The target is FliS, a flagellar secretion chaperone from Paenibacillaceae. Its sequence is: MIKSPYQKYQQAQAQTASKPKLLIMLYDGAIRFVKAGIEGIEEKDYQKANNNLCKAQAIVHELISSLNFDFPIAHELIVIYEYMLHSLIEANIKKNVTLAEEVLVHLADLRETWVEASRMPEAASGV

The binder is a helical miniprotein of 75 residues, which starts as: QKKLTYRQRLIKKFGLIDDDEEEEIYEEYYSEEYDNEDMLKNLFKEFMNSPAGPFIQKRIRRTYNKIFGLDSGSQ

Modelled complex:
Amino acid sequence: MIKSPYQKYQQAQAQTASKPKLLIMLYDGAIRFVKAGIEGIEEKDYQKANNNLCKAQAIVHELISSLNFDFPIAHELIVIYEYMLHSLIEANIKKNVTLAEEVLVHLADLRETWVEASRMPEAASGV
Amino acid sequence: QKKLTYRQRLIKKFGLIDDDEEEEIYEEYYSEEYDNEDMLKNLFKEFMNSPAGPFIQKRIRRTYNKIFGLDSGSQ
């Protein structure tokens, strides 16, 4: 199949619309891993719990590494992420579903923030 | 040797769900925005410099206060 200028144009449009998707997909992945970790704790399948909670932690580490500290609010956001890491680690060590469920609340809140922000008119270059 | 974009590496690494059927096209339509390890940092910059910036700041602060007990000041 021969690529055309039309296909290149369509890809540029998809790339512009898809940047927030990656961030939201990371949050969705972390949420799914925390939920599966909770299921592992409730089932007393501690290998399932450990594997999934560690994967959730790895996603949070990626979120931390992606922070832009040119903006002061990033300093508050990293503190939130570090609290989430601590809570996930403690939840896994103590097999404490409540700590993991608190992380889910915060992940959902932040996810919704990015979703709502992505729905606002794109006016960074606009007047 | 195929070169994976940053997006593709994260999807593979974490098993993320991507319902975009154009995933293979990303490899052929290589751009700085998709193969830039600073992609999420640049997204954050774009958000904070947009009209959404104040909204994002308020929502992050709200989450921060839920966790660390910084009251509304209404007490």
């Amino acid at each position: 199949m021969i690529k055309s200028p039309y296909q290149k144009y369509q890809q540029a449009q998809a790339q512009t619309a898809s940047k927030p998707k990656l961030l939201i997909m990371l949050y969705d992945g972390a949420i799914r891993f925390v939920k599966a970790g909770i299921e592992g704790i409730e089932e007393k399948d501690y290998q399932k719990a450990n594997n999934n909670l560690c994967k959730a932690q790895a996603i949070v580490h990626e979120l931390i590494s992606s922070l832009n500290f040119d903006f002061p609010i990033a300093h508050e956001l990293i503190v939130i992420y570090e609290y989430m890491l601590h809570s996930l680690i403690e939840a896994n060590i103590k097999k404490n579903v409540t700590l993991a469920e608190e992380v889910l609340v915060h992940l959902a809140d932040l996810r919704e923030t990015w979703v709502e922000a992505s729905r606002m008119p794109e006016a960074a270059s606009g007047v | 040797q195929k070169k994976l974009t940053y997006r593709q590496r994260l999807i593979k690494k974490f098993g993320l769900i991507d319902d975009d059927e154009e995933e293979e096209i990303y490899e052929e339509y290589y751009s700085e925005e998709y193969d830039n390890e600073d992609m999420l940092k640049n997204l954050f910059k774009e958000f904070m410099n947009s009209p959404a910036g104040p909204f994002i700041q308020k929502r992050i602060r709200r989450t921060y206060n839920k966790i660390f007990g910084l009251d509304s000041g209404s007490q």

The site on FliS is mostly helical. Leu22, Leu23, Met25 and Leu26 form a hydrophobic patch bordered by Lys19, Lys21 and Glu62, and the surface continues past Phe71, Ile73 and Trp114 to Ile80 and Asp109. The binder covers it mainly with its first, third and fourth helices. Every effect on binding described here, like every structure, is computed rather than measured.

Each step makes several replacements in the running best. Residues with three-letter names are the target's, and those spelled out in full are the binder's.

Step 1 changes two loop residues, isoleucine 17 to leucine and tyrosine 34 to aspartate. The isoleucine grazes Met25 and Arg32, and the tyrosine rests on Gln15. The modelled interaction is essentially unchanged, so the starting design remains the running best. The leucine brushes Met25 and the aspartate only just reaches Ser18, suggesting that the tyrosine's packing is dispensable.

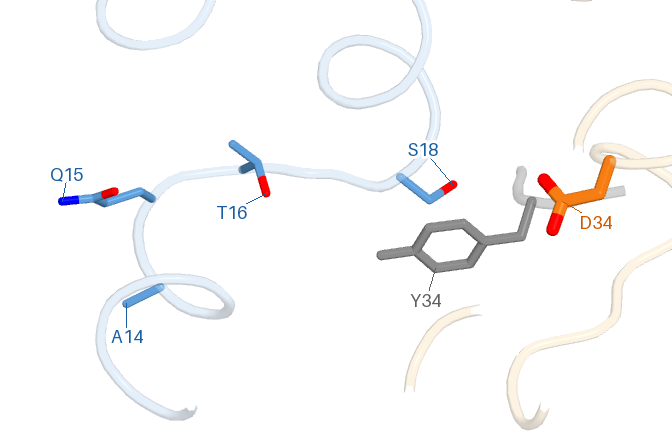
Tyrosine 34 to aspartate, with the old side chain gray, the new one orange, and target residues including Gln15 and Ser18 blue. The close-ups each come from a single predicted structure, whose polar contacts are dashed; a bond that most other predictions lack is treated as absent in the text.

Step 2 takes tyrosine 34 to phenylalanine and asparagine 49 to leucine, where the originals touch Gln15 and Phe71 respectively. Predicted binding holds level. The phenylalanine lies against Lys19 and the leucine stays on Phe71, with no evident gain from their greater hydrophobicity.

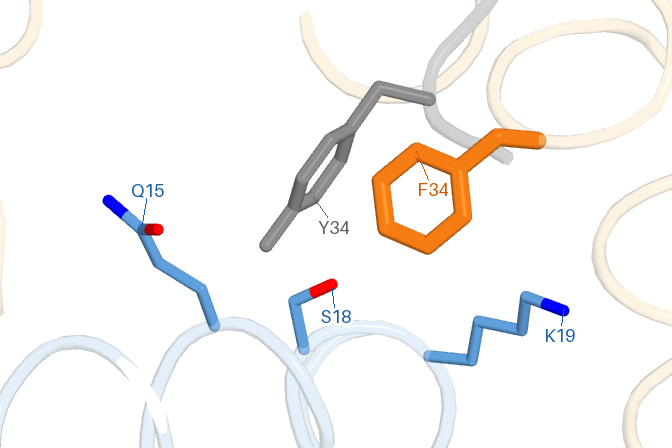
Tyrosine 34 to phenylalanine near Gln15 and Lys19, with the old binder overlaid on the new pose.

Step 3 changes isoleucine 25 to leucine in the second helix, glutamate 37 to proline in the following loop, and asparagine 42 to aspartate in the third helix. None of the originals touches the target consistently. The combination is predicted to boost binding and becomes the running best. Only aspartate 42 reaches the target, grazing Lys19, so contacts do little to explain the gain. A stiffer loop or a mild charge attraction might contribute.

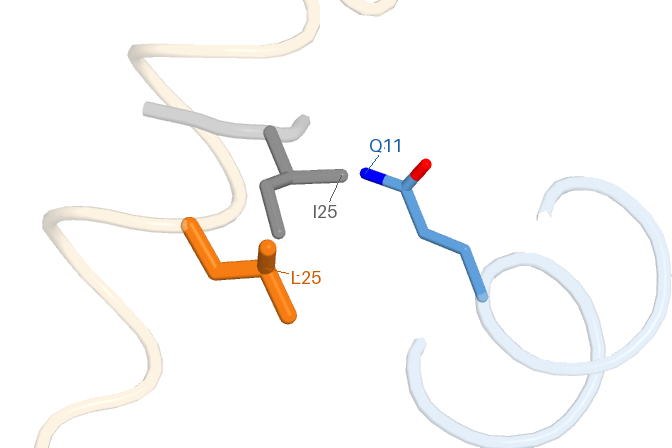
Isoleucine 25 to leucine, shown with Gln11.

Step 4 alters the fourth helix: isoleucine 56 to leucine, glutamine 57 to methionine and isoleucine 60 to valine. Isoleucine 56 sits against Thr113, Trp114 and Ala117, the other two meet Ile73, and isoleucine 60 also reaches Leu77. The complex is predicted to be about as stable as before. Leucine 56 loses Thr113 but the trio's other contacts persist, so this face appears to accept similar hydrophobic shapes.

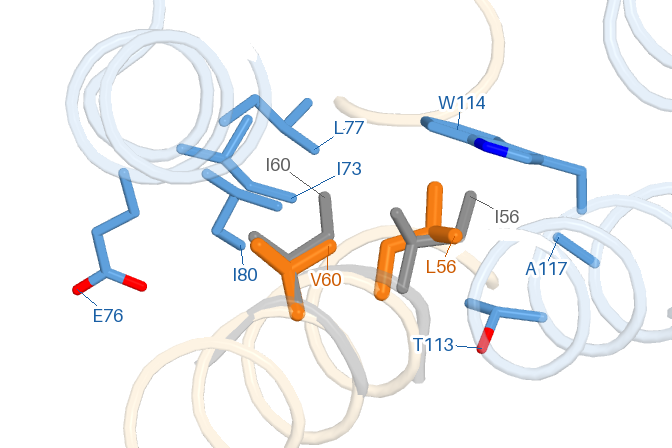
Isoleucine 60 to valine and isoleucine 56 to leucine, among Ile73, Leu77, Trp114 and Ala117.

Step 5 converts glutamate 28 to glutamine, at a position without lasting target contact, and glutamine 57 to lysine, beside Ile73. The modelled interaction gets neither stronger nor weaker. Lysine also leans on Ile73, probably through the methylene groups it shares with glutamine and methionine.

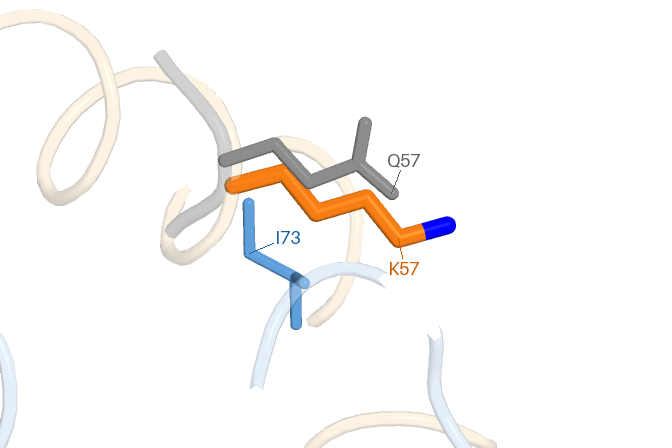
Glutamine 57 to lysine beside Ile73.

Step 6 changes aspartate 20 to leucine, isoleucine 56 to glutamine and lysine 66 to leucine. The aspartate forms a salt bridge with Lys21, the lysine forms one with Asp109, and the isoleucine lies against Trp114 and its neighbours. These replacements are predicted to diminish binding sharply. Both bridges vanish, and glutamine 56 keeps Thr113 and Ala117 but loses Trp114. Lost charge pairs and a polar amide in a hydrophobic spot could each be responsible.

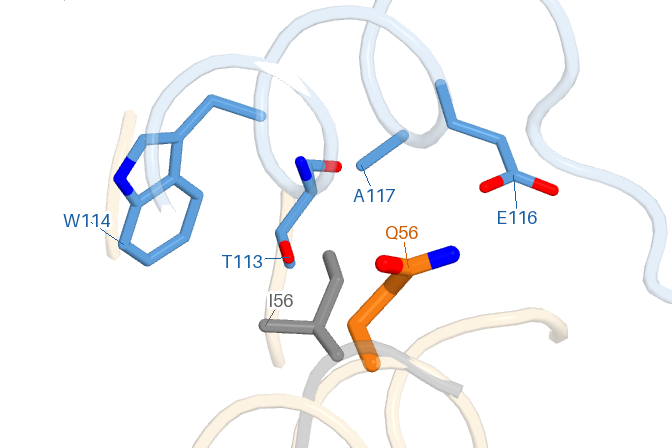
Isoleucine 56 to glutamine, with Thr113, Trp114 and Ala117.

Step 7 pairs tyrosine 26 to leucine with glutamine 57 to lysine. The tyrosine, in the second helix, skims Gln11 and Ala14, while the glutamine touches Ile73. Predicted binding hardly moves. The leucine settles on Ala14 and the lysine keeps Ile73, so closer packing at the periphery seems to add little.

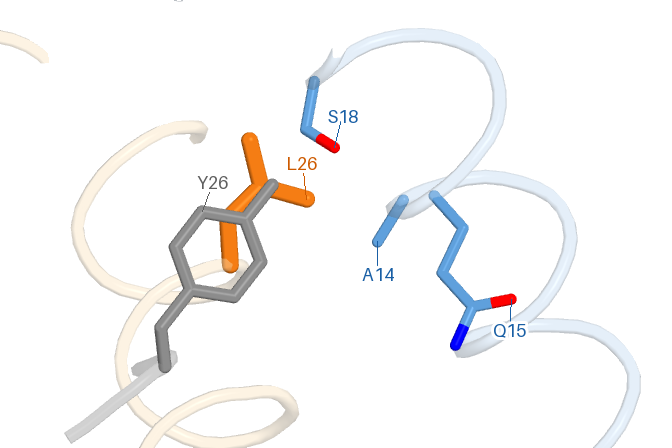
Tyrosine 26 to leucine near Ala14, Gln15 and Ser18, with the old binder overlaid on the new pose.

Step 8 changes glutamate 46 to glutamine and isoleucine 56 to aspartate. The glutamate pairs with Lys19, and the isoleucine covers Thr113, Trp114 and Ala117. The pair is predicted to destabilize the complex severely. No reliable binding arrangement emerges, so new contacts cannot be described. Burying a charge near Trp114 is a plausible cause, consistent with how the leucine and glutamine variants at position 56 fare, though neutralizing glutamate 46 may also cost something.

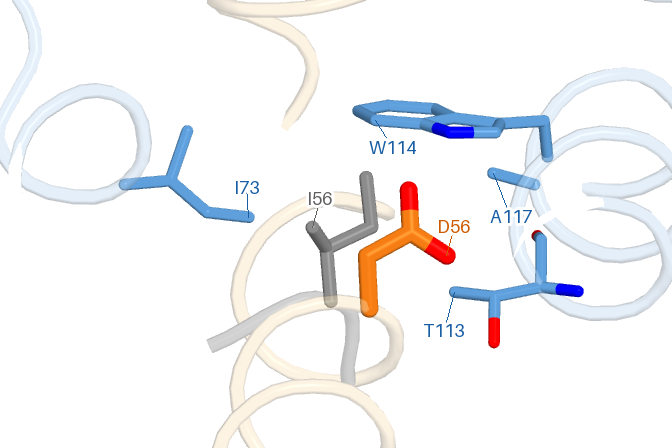
Isoleucine 56 to aspartate, with Ile73, Thr113, Trp114 and Ala117.

Step 9 takes leucine 16 to tryptophan, phenylalanine 44 to asparagine and threonine 63 to phenylalanine. The leucine rests on Met25 and Leu26, the phenylalanine on Asn68, Phe71, Ala74 and Trp114, and the threonine on Ile80 and His106. The modelled interaction gets much weaker, and the binder cannot be placed with confidence. Two bulky newcomers may crowd the interface while the asparagine leaves a gap, but their effects cannot be separated.

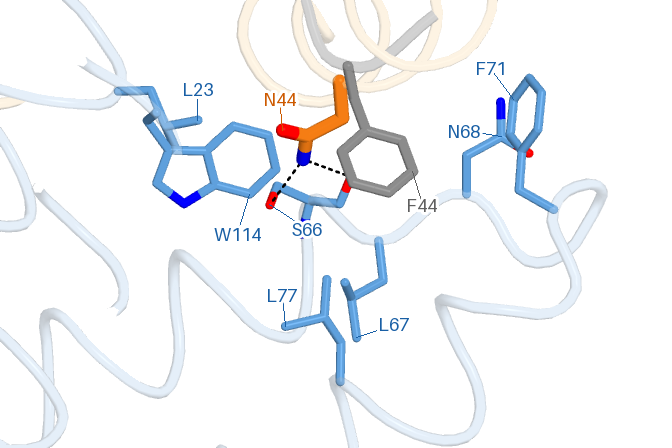
Phenylalanine 44 to asparagine, with Asn68, Phe71, Leu77 and Trp114.

Step 10 changes tyrosine 34 to phenylalanine, leucine 40 to glycine and phenylalanine 47 to threonine. In the running best, the tyrosine touches Gln11 and Gln15. On the third helix, the leucine meets Leu22, Leu23 and Ser66, and the phenylalanine meets Trp114, Ala117 and Ser118. The set is predicted to diminish binding. Phenylalanine 34 makes no lasting contact, the glycine scarcely reaches Ser66, and the threonine retains only Trp114. Lost hydrophobic packing is the likely cause, and glycine may also loosen the helix.

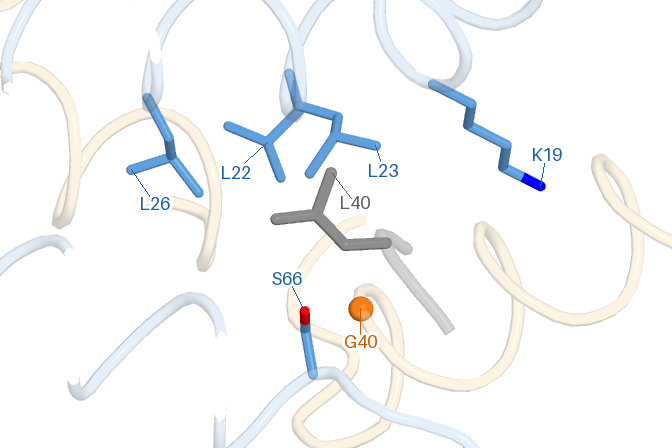
Leucine 40 to glycine, with Leu22, Leu23, Leu26 and Ser66.

Step 11 converts aspartate 18 to leucine and threonine 63 to histidine. The aspartate bridges to Lys21 and touches Met25, while the threonine lies on Ile80 and His106. The predicted stability of the complex stays about the same. The leucine keeps only Met25, and the histidine adds hydrogen bonds to His106 and Asp109. These may offset the lost bridge, or simply replace bonds to water.

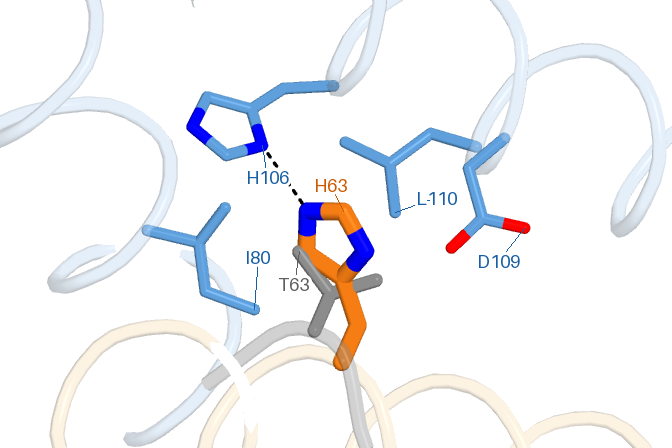
Threonine 63 to histidine, with Ile80, His106 and Asp109.

Step 12 changes isoleucine 17 to glycine and phenylalanine 55 to leucine. The isoleucine rests on Arg32, and the phenylalanine, in the fourth helix, spans Thr113, Glu116 and Met120. Binding is predicted to remain much as it was. The glycine grazes Met25 and the leucine holds only Glu116, so neither large side chain appears essential.

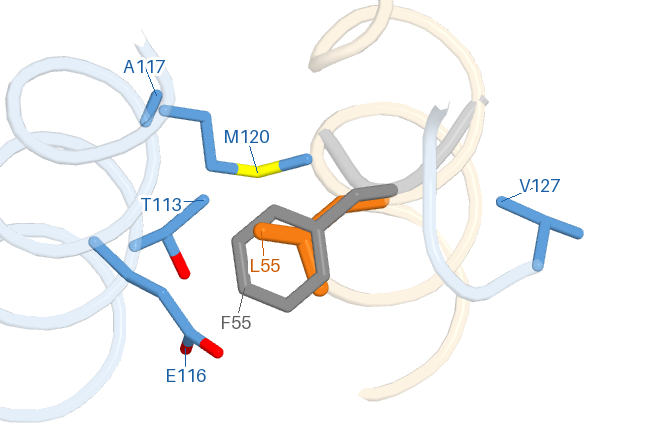
Phenylalanine 55 to leucine, with Thr113, Glu116 and Met120.

Step 13 takes tyrosine 6 to arginine and lysine 66 to phenylalanine. The tyrosine, in the first helix, lies against Glu62 and hydrogen-bonds to it, and the lysine pairs with Asp109. The modelled interaction gets weaker. The arginine forms a salt bridge with Glu62, the phenylalanine rests on His106, and arginine 59 takes over Asp109. The new charge pairs perhaps fail to repay the loss of the tyrosine's fit or the lysine's bridge.

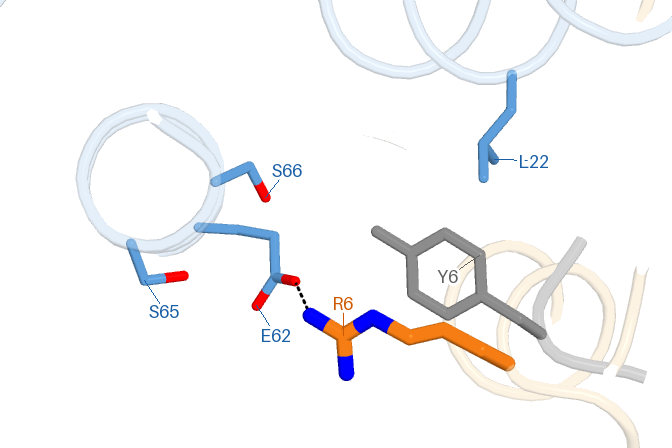
Tyrosine 6 to arginine, with Leu22, Glu62 and Ser66.

Step 14 changes leucine 10 to alanine and leucine 16 to methionine. The former contacts Leu22, Leu26 and Glu62, the latter Met25 and Leu26. Together the replacements are predicted to destabilize the complex. The methionine extends to Phe33 and Ile59, but the alanine merely brushes Met25 and Leu26. The packing lost at position 10 probably outweighs that extra reach.

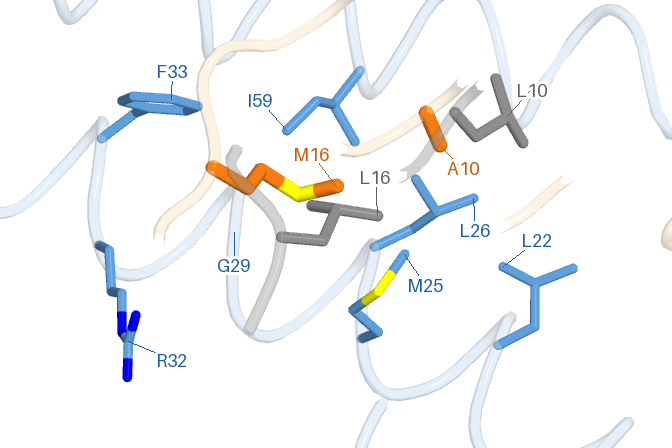
Leucine 16 to methionine and leucine 10 to alanine, with Leu22, Met25, Leu26, Phe33 and Ile59.

Step 15 converts phenylalanine 44 to lysine and arginine 61 to glutamate. The ring sits among Asn68, Phe71, Ala74 and Trp114, while the arginine touches Ile73 and pairs with Glu76. The modelled interaction keeps roughly its strength. The lysine hydrogen-bonds to Ser66, and the glutamate lies near the like charge of Glu76. These contacts do not explain the tolerance, which cautions against blaming step 9 on the missing ring alone.

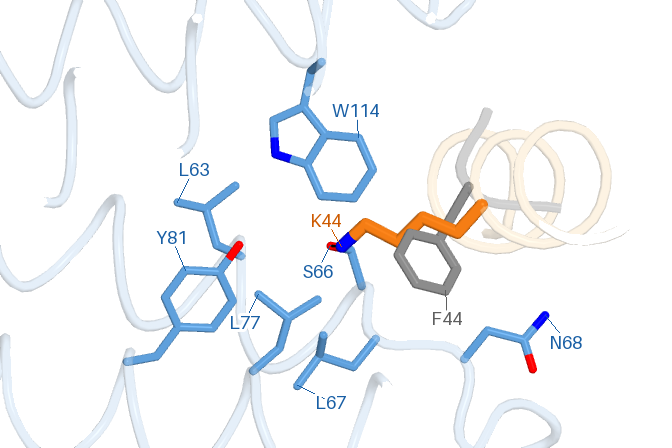
Phenylalanine 44 to lysine, with Ser66, Asn68 and Trp114.

Step 16 alters the third helix, with lysine 41 to tyrosine and leucine 43 to glutamate. The lysine lies along Ser66 and Leu67, and the leucine against Lys19, Pro20 and Leu23. This pair is predicted to stabilize the complex and is carried into the running best. The tyrosine rests on Asn68. The glutamate lies against Lys21 and Leu22 and hydrogen-bonds to the backbone of Leu22 and Leu23, while glutamate 46 gains a bridge to Lys21. Backbone amides at the start of a helix lack their usual partners, so the carboxylate probably helps by capping this target helix, though the tyrosine may share the credit.

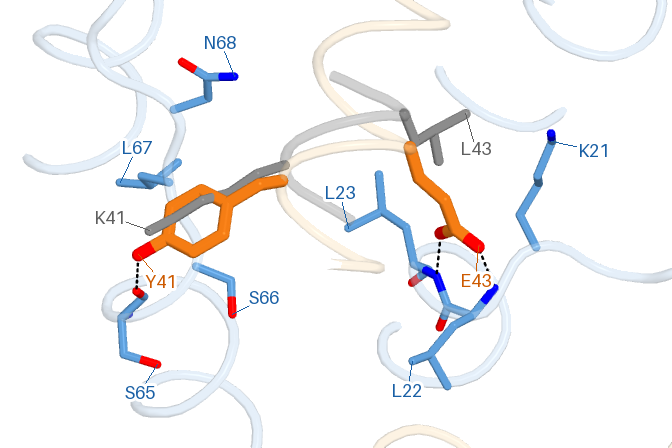
Lysine 41 to tyrosine and leucine 43 to glutamate, with Lys21, Leu22, Leu23 and Asn68.

Step 17 changes leucine 40 to phenylalanine and threonine 63 to serine. The leucine now contacts Leu22, Leu23, Leu26 and Ser66, and the threonine Ile80, His106 and Leu110. The modelled interaction gets far weaker. The phenylalanine keeps the same neighbours, whereas the serine only skims Ile80, Asp109 and Leu110. The ring may fit poorly in a space suited to leucine, and losing threonine's methyl group may loosen the packing.

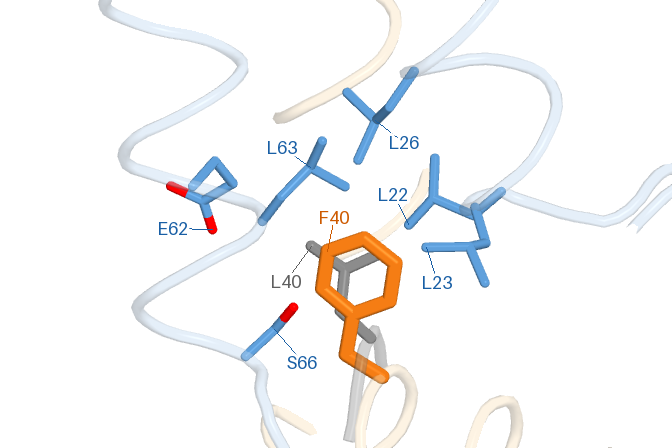
Leucine 40 to phenylalanine, with Leu22, Leu23, Leu26 and Ser66.

Step 18 takes glutamate 28 to glutamine, tyrosine 30 to valine and glutamate 43 to leucine. Glutamate 28 grazes Lys19, the tyrosine has no regular partner, and glutamate 43 bonds to the backbone of Leu22 and Leu23. The replacements are predicted to diminish binding. The valine finds Gln15, and the leucine returns to Lys19, Pro20 and Leu23, but the backbone bonds and the bridge from glutamate 46 to Lys21 disappear. Since tyrosine 41 remains and glutamine 28 is tolerated in step 5, this points to glutamate 43 without isolating it.

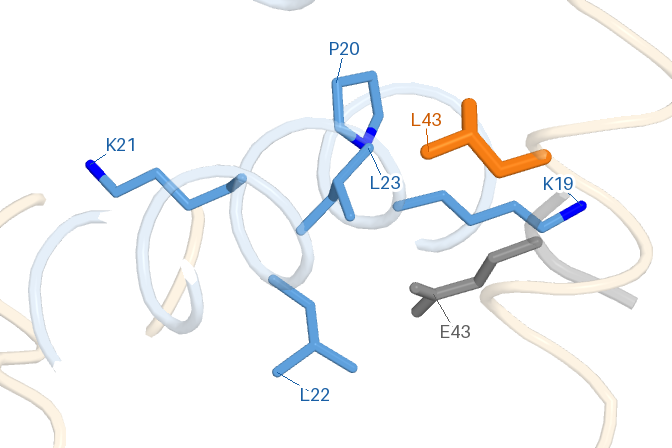
Glutamate 43 to leucine, with Lys19, Pro20, Lys21, Leu22 and Leu23.

The best design overall comes from step 16. It carries isoleucine 25 to leucine, glutamate 37 to proline, lysine 41 to tyrosine, asparagine 42 to aspartate and leucine 43 to glutamate, which together are predicted to boost binding over the start. Its interface is modelled with confidence, and its sequence is: QKKLTYRQRLIKKFGLIDDDEEEELYEEYYSEEYDNPDMLYDEFKEFMNSPAGPFIQKRIRRTYNKIFGLDSGSQ

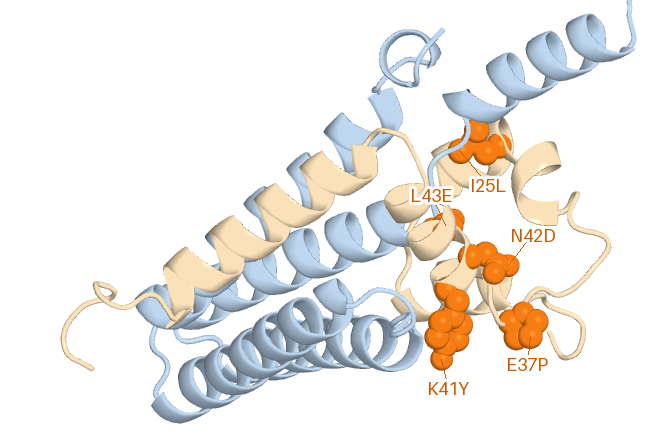
The whole final complex, with the target pale blue, the binder pale orange, and side chains that differ from the start as orange spheres.

Against FliS, the predictions favor well-fitted hydrophobic side chains edged by specific polar contacts, although grouped replacements leave each position's share uncertain. The interface appears to rest on leucines 10 and 40 at the patch around Leu22 and Leu26, and on phenylalanine 47 and an isoleucine or leucine at position 56 against Trp114. Position 63 accepts threonine or histidine beside Ile80 and His106. Among polar contacts, the predictions favor glutamate 43 at the backbone of Leu22 and Leu23, accompanied by tyrosine 41 on Asn68, along with tyrosine 6 at Glu62, acidic residues near Lys19 and Lys21, and lysine 66 opposite Asp109. Binder positions 17, 34, 55 and 57 seem permissive. The predictions argue against shrinking the hydrophobic anchors, placing a polar or charged group at position 56, and assuming that a larger side chain at position 40 will fit better.